Minibinder replacements against an F-BAR domain-containing protein

The target is an F-BAR domain-containing protein from Euteleostomi: MSTPSRFKKDKEIIAEYESQVKEIRAQLVEQQKCLEQQTEMRVQLLQDLQDFFRKKAEIETEYSRNLEKLAERFMAKTRSTKDHQQYKKDQNLLSPVNCWYLLLNQVRRESKDHATLSDIYLNNVIMRFMQISEDSTRMFKKVCAIIPSRVCLPVTTCP

The starting binder is: GGRKQRKFKRAARIILRRGGAKGLRNYRRAAAILDLVFDFWGDDDRESAIRFAFEFVLKLAQLVAKSEEELREAEEILWEAKS

Predicted complex (target, then binder):
């Protein structure tokens, strides 16, 4: 049956509409795939930042510990000698021994500064990047649950 | 970045530069971390980024401040950057 010209045009319009919907759906899937890849790259960078600052904090802690040991060793050595007894008597004078004690105390201050810096990395910076990473993963799972497709599989925890 | 990102970087520069070469190194690290935090979040979680920036720079100010007055000045600078 040659469909009436009216019916033939209607079928062609419907087929064109369905083709356009199919193309739009394909574009949306591709855009979602790009968003997923960007999200995965951001999460990976956040993990690297956490690892980097964790290792930096370890370096700061080790430096701090070594500075403290160095200052302690030489303070103990100096306290046990006649120079320590002279220092106590001459505290109002800038003697070489007084300058030496000032230097040792400055090293102890530096040790405390680096320990504090390590704590800032561990308790502020890393914690914040962890929170961002967890929020990003949680948001990605929400988007995948709304649009159930093969691309939006739940993020599984790796063993 | 955003207006708040620039404000907190400016605050960090004023507060941390006081320590000479050590202060400049502290500022450079702080600026890089602030850039990462603000650039990662863009505009989606500004309150959390602002809260982090305030606390982070304040703790660094506590590290470098030589007196209670310097710390109070740093807090005033940070409150203005937050507002």
């Amino acid at each position: 049956m040659s469909t009436p010209s009216r019916f033939k045009k209607d079928k062609e319009i419907i087929a064109e509409y369905e083709s356009q919907v199919k193309e739009i759906r394909a574009q949306l899937v591709e855009q979602q795939k790009c968003l997923e890849q960007q999200t995965e790259m951001r999460v990976q960078l956040l993990q690297d930042l956490q690892d980097f600052f964790r290792k930096k904090a370890e370096i700061e802690t080790e430096y701090s510990r070594n500075l403290e040991k160095l200052a302690e060793r030489f303070m103990a050595k100096t306290r046990s000698t006649k120079d320590h007894q002279q220092y106590k008597k001459d505290q109002n004078l800038l003697s070489p021994v007084n300058c030496w004690y000032l230097l040792l105390n400055q090293v102890r201050r530096e040790s405390k500064d680096h320990a504090t810096l390590s704590d800032i990395y561990l308790n502020n910076v890393i914690m914040r990047f962890m929170q961002i990473s967890e929020d990003s993963t949680r948001m990605f799972k929400k988007v995948c649950a709304i649009i159930p497709s093969r691309v939006c599989l739940p993020v599984t925890t790796c063993p | 970045g955003g207006r708040k990102q620039r404000k907190f970087k400016r605050a960090a520069r004023i507060i941390l530069r006081r320590g000479g070469a050590k202060g400049l190194r502290n500022y450079r690290r702080a600026a890089a971390i602030l850039d990462l935090v603000f650039d990662f979040w863009g505009d989606d979680d500004r309150e959390s980024a602002i809260r982090f920036a305030f606390e982070f720079v304040l703790k660094l100010a506590q590290l470098v401040a030589k007196s209670e007055e310097e710390l109070r000045e740093a807090e005033e600078i940070l409150w203005e950057a937050k507002s």

All structures and binding outcomes here are computed predictions, not assay results.

Q: Does the binder mutant S48->D, K59->F weaken or strengthen association with the target?

A: It greatly weakens predicted association. In the parent sequence, S48 on helix 3 grazes target R128, while K59 lies against target I120 and hydrogen-bonds to N124. Phenylalanine cannot make that side-chain bond, but the mutant has no reliable placement, and this pair cannot separate the replacements.

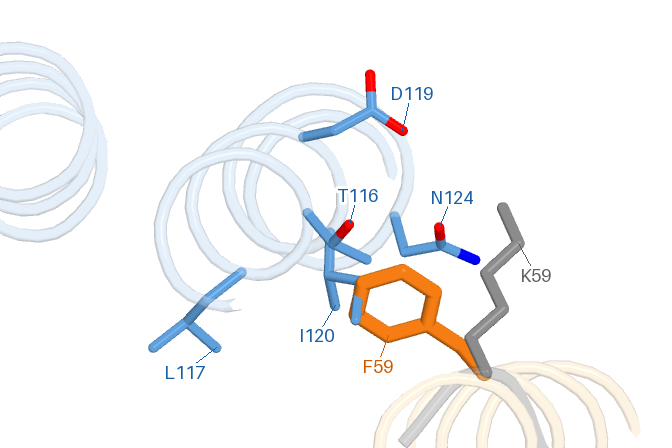
K59->F overlaid on the parent pose near target I120 and N124, with the old side chain gray, the new orange and target residues blue. In every panel, a dashed line is a polar contact in that particular model; a bond that most other predictions lack is treated as absent in the text.

Q: Does S48->D alone make the binder stick better?

A: No, predicted binding is far worse, with no dependable pose. This replacement could account for the previous loss by itself, though serine's faint contact with target R128 does not explain why.

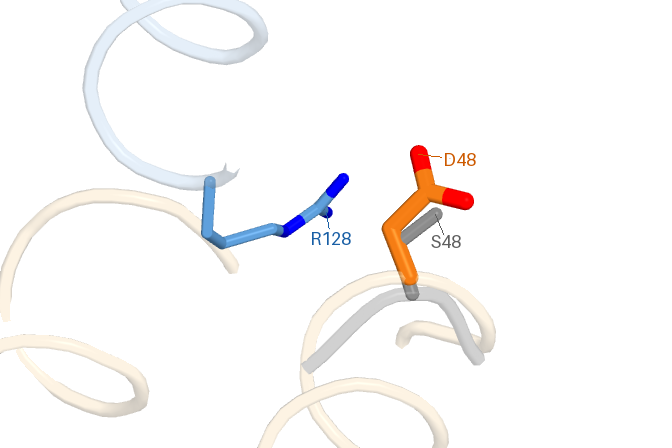
S48->D overlaid on the parent pose beside target R128.

Q: Is A49->W with L63->W harmful or helpful?

A: Very harmful, the prediction suggests. On helix 3, A49 brushes target R128 and L63 rests against target D113 and T116. The mutant finds no convincing fit, perhaps because one or both tryptophans are too bulky.

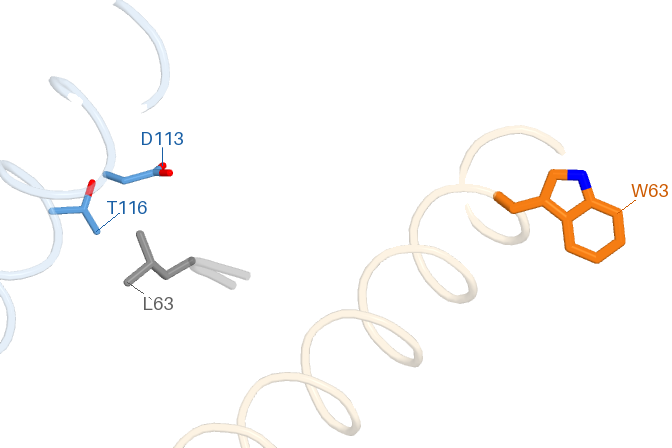
L63->W overlaid on the parent pose near target D113 and T116.

Q: What is the binding outcome of R29->E?

A: Greatly improved predicted binding, and this mutant becomes the parent sequence. R29 on helix 2 only skims target L117 and Y121. Glutamate forms a salt bridge with target K56 and both hydrogen-bonds to and lies against Y121. Reversing the charge probably suits the positive lysine.

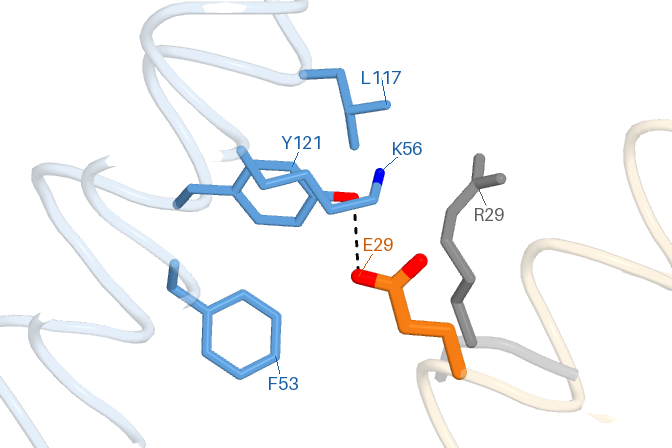
R29->E with target F53, K56, L117 and Y121.

Q: In what direction, if any, do W41->T and S48->D move binding?

A: Upward in the prediction, and both are carried forward. Position 41 on helix 2 trades packing against target I132 for a hydrogen bond to R128. Binder S48 grazes target R128 and Q131, whereas D48 sits near the similarly negative target D135. Aspartate's earlier penalty thus seems to depend on the surrounding sequence, and neither replacement can take sole credit.

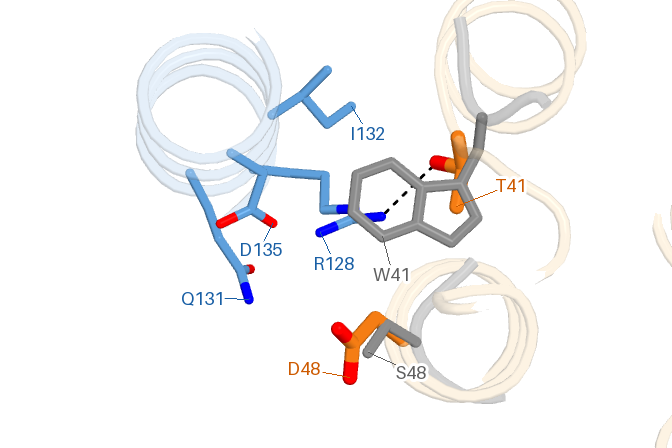
W41->T and S48->D with target R128, Q131, I132 and D135.

Q: Does K22->L with A49->N weaken or strengthen association?

A: It does neither appreciably, as modelled, so the parent sequence stays. On helix 2, K22 now only brushes target D113, and leucine brushes D113 and H114. Binder N49 gains a hydrogen bond to target R128 while binder T41 loses its own, possibly an even exchange.

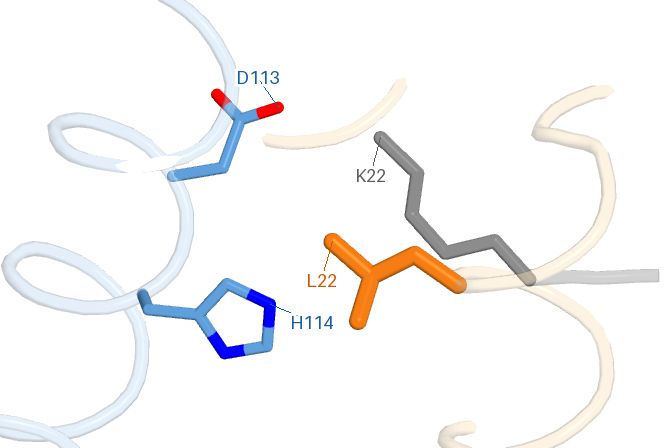
K22->L with target D113 and H114.

Q: Does F56->L make the binder hold on better?

A: No, predicted binding stays roughly where it is, and F56 remains. This helix 3 ring presses against target I120 and V125, which leucine scarcely reaches. The closer contact apparently adds little.

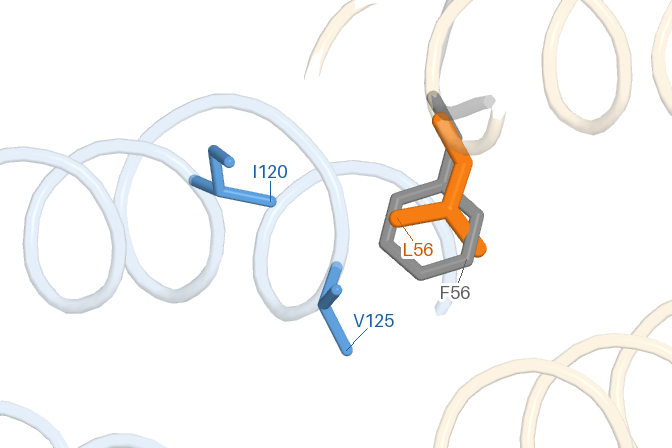
F56->L with target I120 and V125.

Q: Is T41->W with L63->N harmful or helpful?

A: Harmful, by prediction. Tryptophan gives up the hydrogen bond to target R128 and leans on D135, S136 and M139, while binder V37 loses its packing against target F129. Binder N63 still meets target D113 and T116, but is more polar than leucine. Either replacement could be responsible.

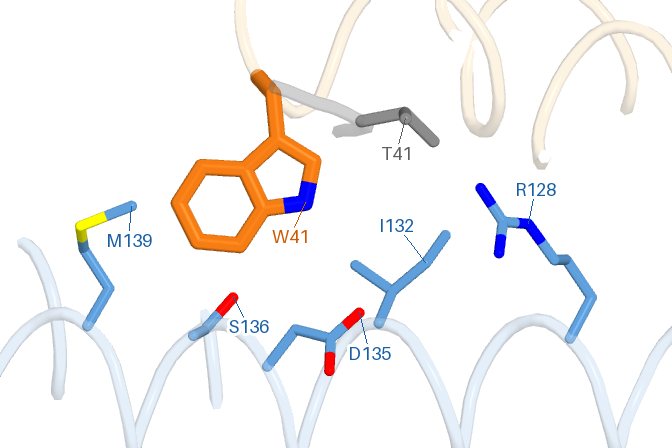
T41->W with target R128, I132, D135, S136 and M139.

Q: How would you characterise binding after V37->E and F52->R?

A: Severely impaired in the prediction, with no reliable pose. V37 on helix 2 contacts target R128 and F129, and F52 on helix 3 covers target N124, V125 and R128. Burying charges in place of these nonpolar groups is probably costly.

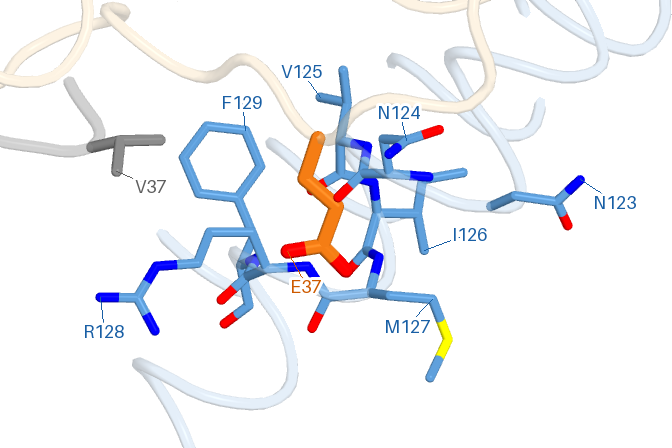
V37->E overlaid on the parent pose near target V125, R128 and F129.

Q: Which way, if any, do K22->R and A49->N move binding?

A: Predicted binding stays about level, and neither is kept. Arginine turns a faint contact with target D113 into a salt bridge, and the hydrogen bond to target R128 again passes from binder T41 to N49. Since leucine fares similarly alongside N49, charge at position 22 seems to matter little.

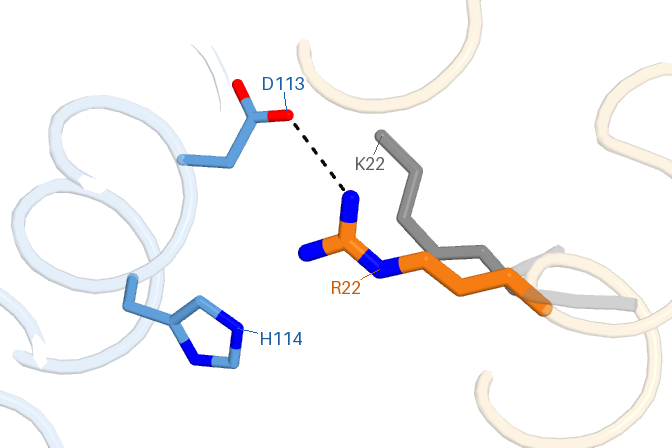
K22->R with target D113 and H114.

Q: Does N26->L with R46->D weaken or strengthen association?

A: It strengthens predicted association, and both join the parent sequence. Neither old residue contacts the target consistently. Now L26 on helix 2 grazes target L117, and D46 in the loop forms a salt bridge with target R128. Binder F40, D48 and L63 also gain packing against target L49, Q131 and L117, respectively. Charge pairing plausibly helps, though it is not tested alone.

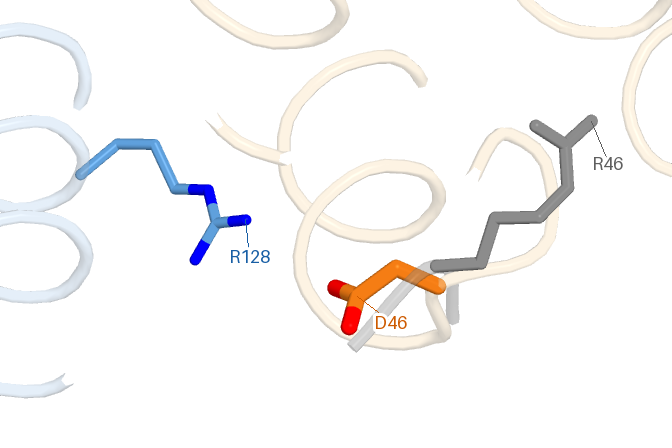
R46->D with target R128.

Q: Do L36->R and L60->R make the binder stick better?

A: No, computed binding is much worse, and the mutant cannot be placed with confidence. L36 on helix 2 nestles against target L49 and F129, and L60 on helix 3 against target I120. These hydrophobic partners likely offer little compensation for burying arginine.

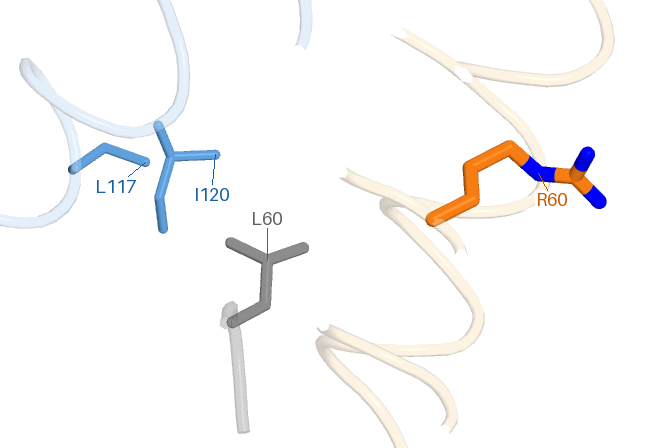
L60->R overlaid on the parent pose near target L117 and I120.

Q: Is Q62->R with E80->A harmful or helpful?

A: Neither, judging by the prediction, and both are set aside. Position 62 on helix 3 loses only a glancing contact with target T116, and position 80 on helix 4 has no lasting target contact before or after.

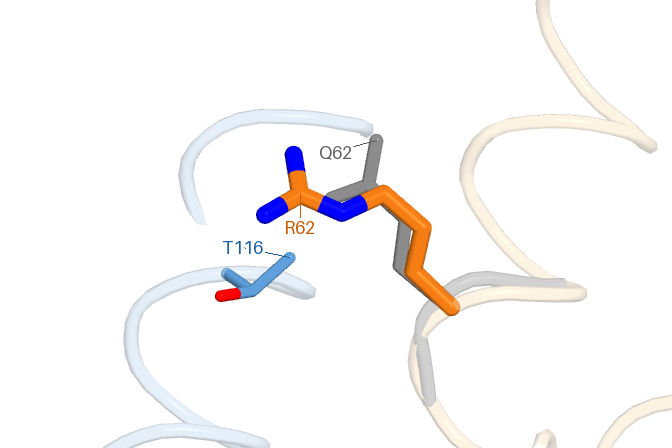
Q62->R with target T116.

Q: What is the binding outcome of V37->D with L63->R?

A: Sharply impaired predicted binding, without a trustworthy pose. Binder V37 sits against target R128 and F129, and binder L63 against target D113, T116 and L117. Although each new charge has an opposite charge nearby, losing nonpolar packing at either site may outweigh any attraction.

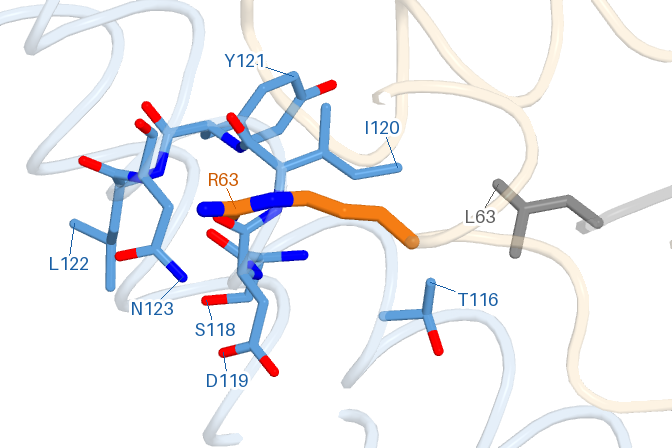
L63->R overlaid on the parent pose with target T116, D119 and I120.

Q: In what direction, if any, does F40->D move binding?

A: Steeply downward, as computed, leaving no credible fit. F40 on helix 2 tucks among target R42, L45, L46, L49 and I132, with a backbone hydrogen bond to R42. Small, charged aspartate presumably cannot fill this largely hydrophobic site.

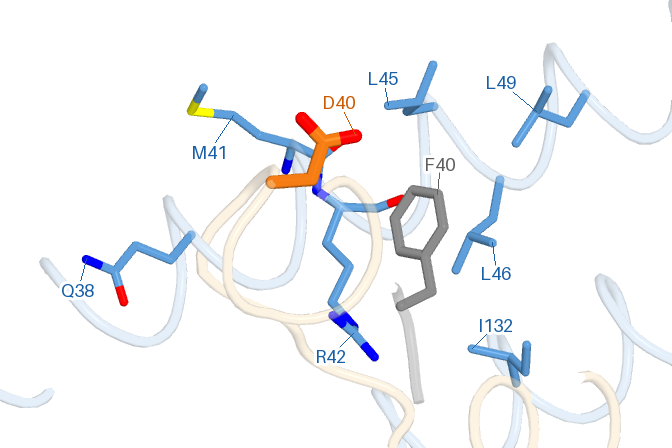
F40->D overlaid on the parent pose near target R42, L45, L46, L49 and I132.

Q: Does I33->V with V37->A weaken or strengthen association?

A: Neither is expected, and the parent sequence stands. On helix 2, V33 keeps isoleucine's contacts with target F53 and V125. Binder A37 gives up valine's packing and just brushes target F129 and I132. Smaller nonpolar side chains appear tolerable here.

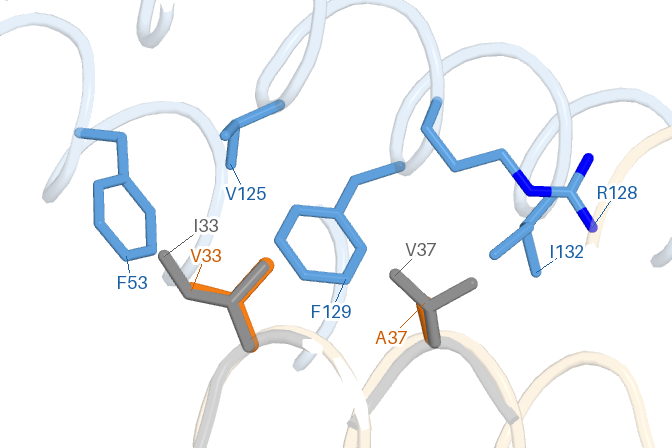
I33->V and V37->A with target F53, V125, R128, F129 and I132.

Q: Do L60->V and Q62->N improve the binder's grip?

A: No, modelled binding is about the same, and neither is adopted. Valine preserves leucine's contact with target I120, while asparagine drops only a marginal contact with target T116.

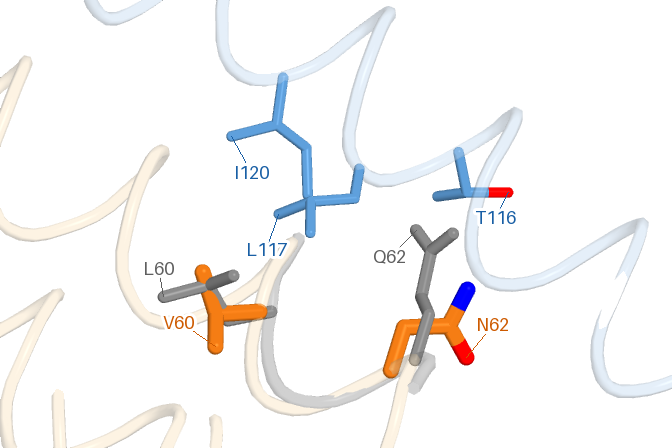
L60->V and Q62->N with target T116, L117 and I120.

The best design carries N26->L, R29->E, W41->T, R46->D and S48->D, and is predicted to bind far better than the start.

Its sequence is: GGRKQRKFKRAARIILRRGGAKGLRLYREAAAILDLVFDFTGDDDDEDAIRFAFEFVLKLAQLVAKSEEELREAEEILWEAKS

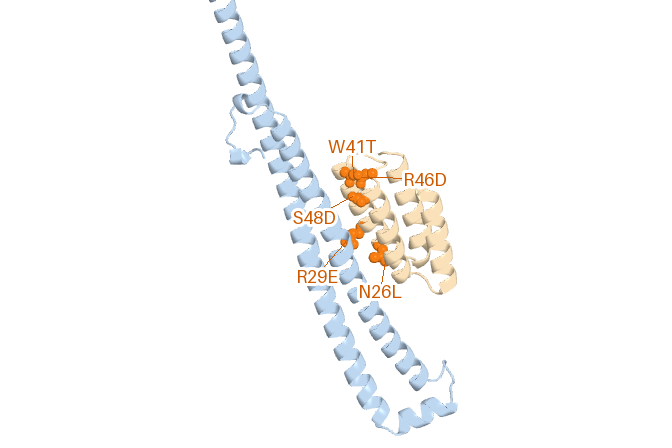
The final complex, with the target pale blue, the binder pale orange and side chains differing from the start as orange spheres.

The predictions favor a nonpolar face across binder helices 2 and 3. F40 fills the target's patch of L45, L46 and L49, supported by binder I33, L36, V37, F52, F56, L60 and L63. Smaller nonpolar residues appear acceptable at 33, 37, 56 and 60.

Around that face, they favor polar partners for the target's basic residues. The clearest is binder E29, which meets target K56 and Y121. Binder T41 and D46 both engage target R128, though each improves the prediction only as tested within a pair. The replacements tried at binder 22, 62 and 80 make little difference.

The predictions disfavor aspartate at binder 40 and, on the evidence of paired replacements, charges at 36, 37, 52, 60 and 63, or tryptophans at 49 and 63 together. Aspartate at 48 calls for caution: it is predicted to be very harmful alone, yet is accommodated alongside E29 and T41.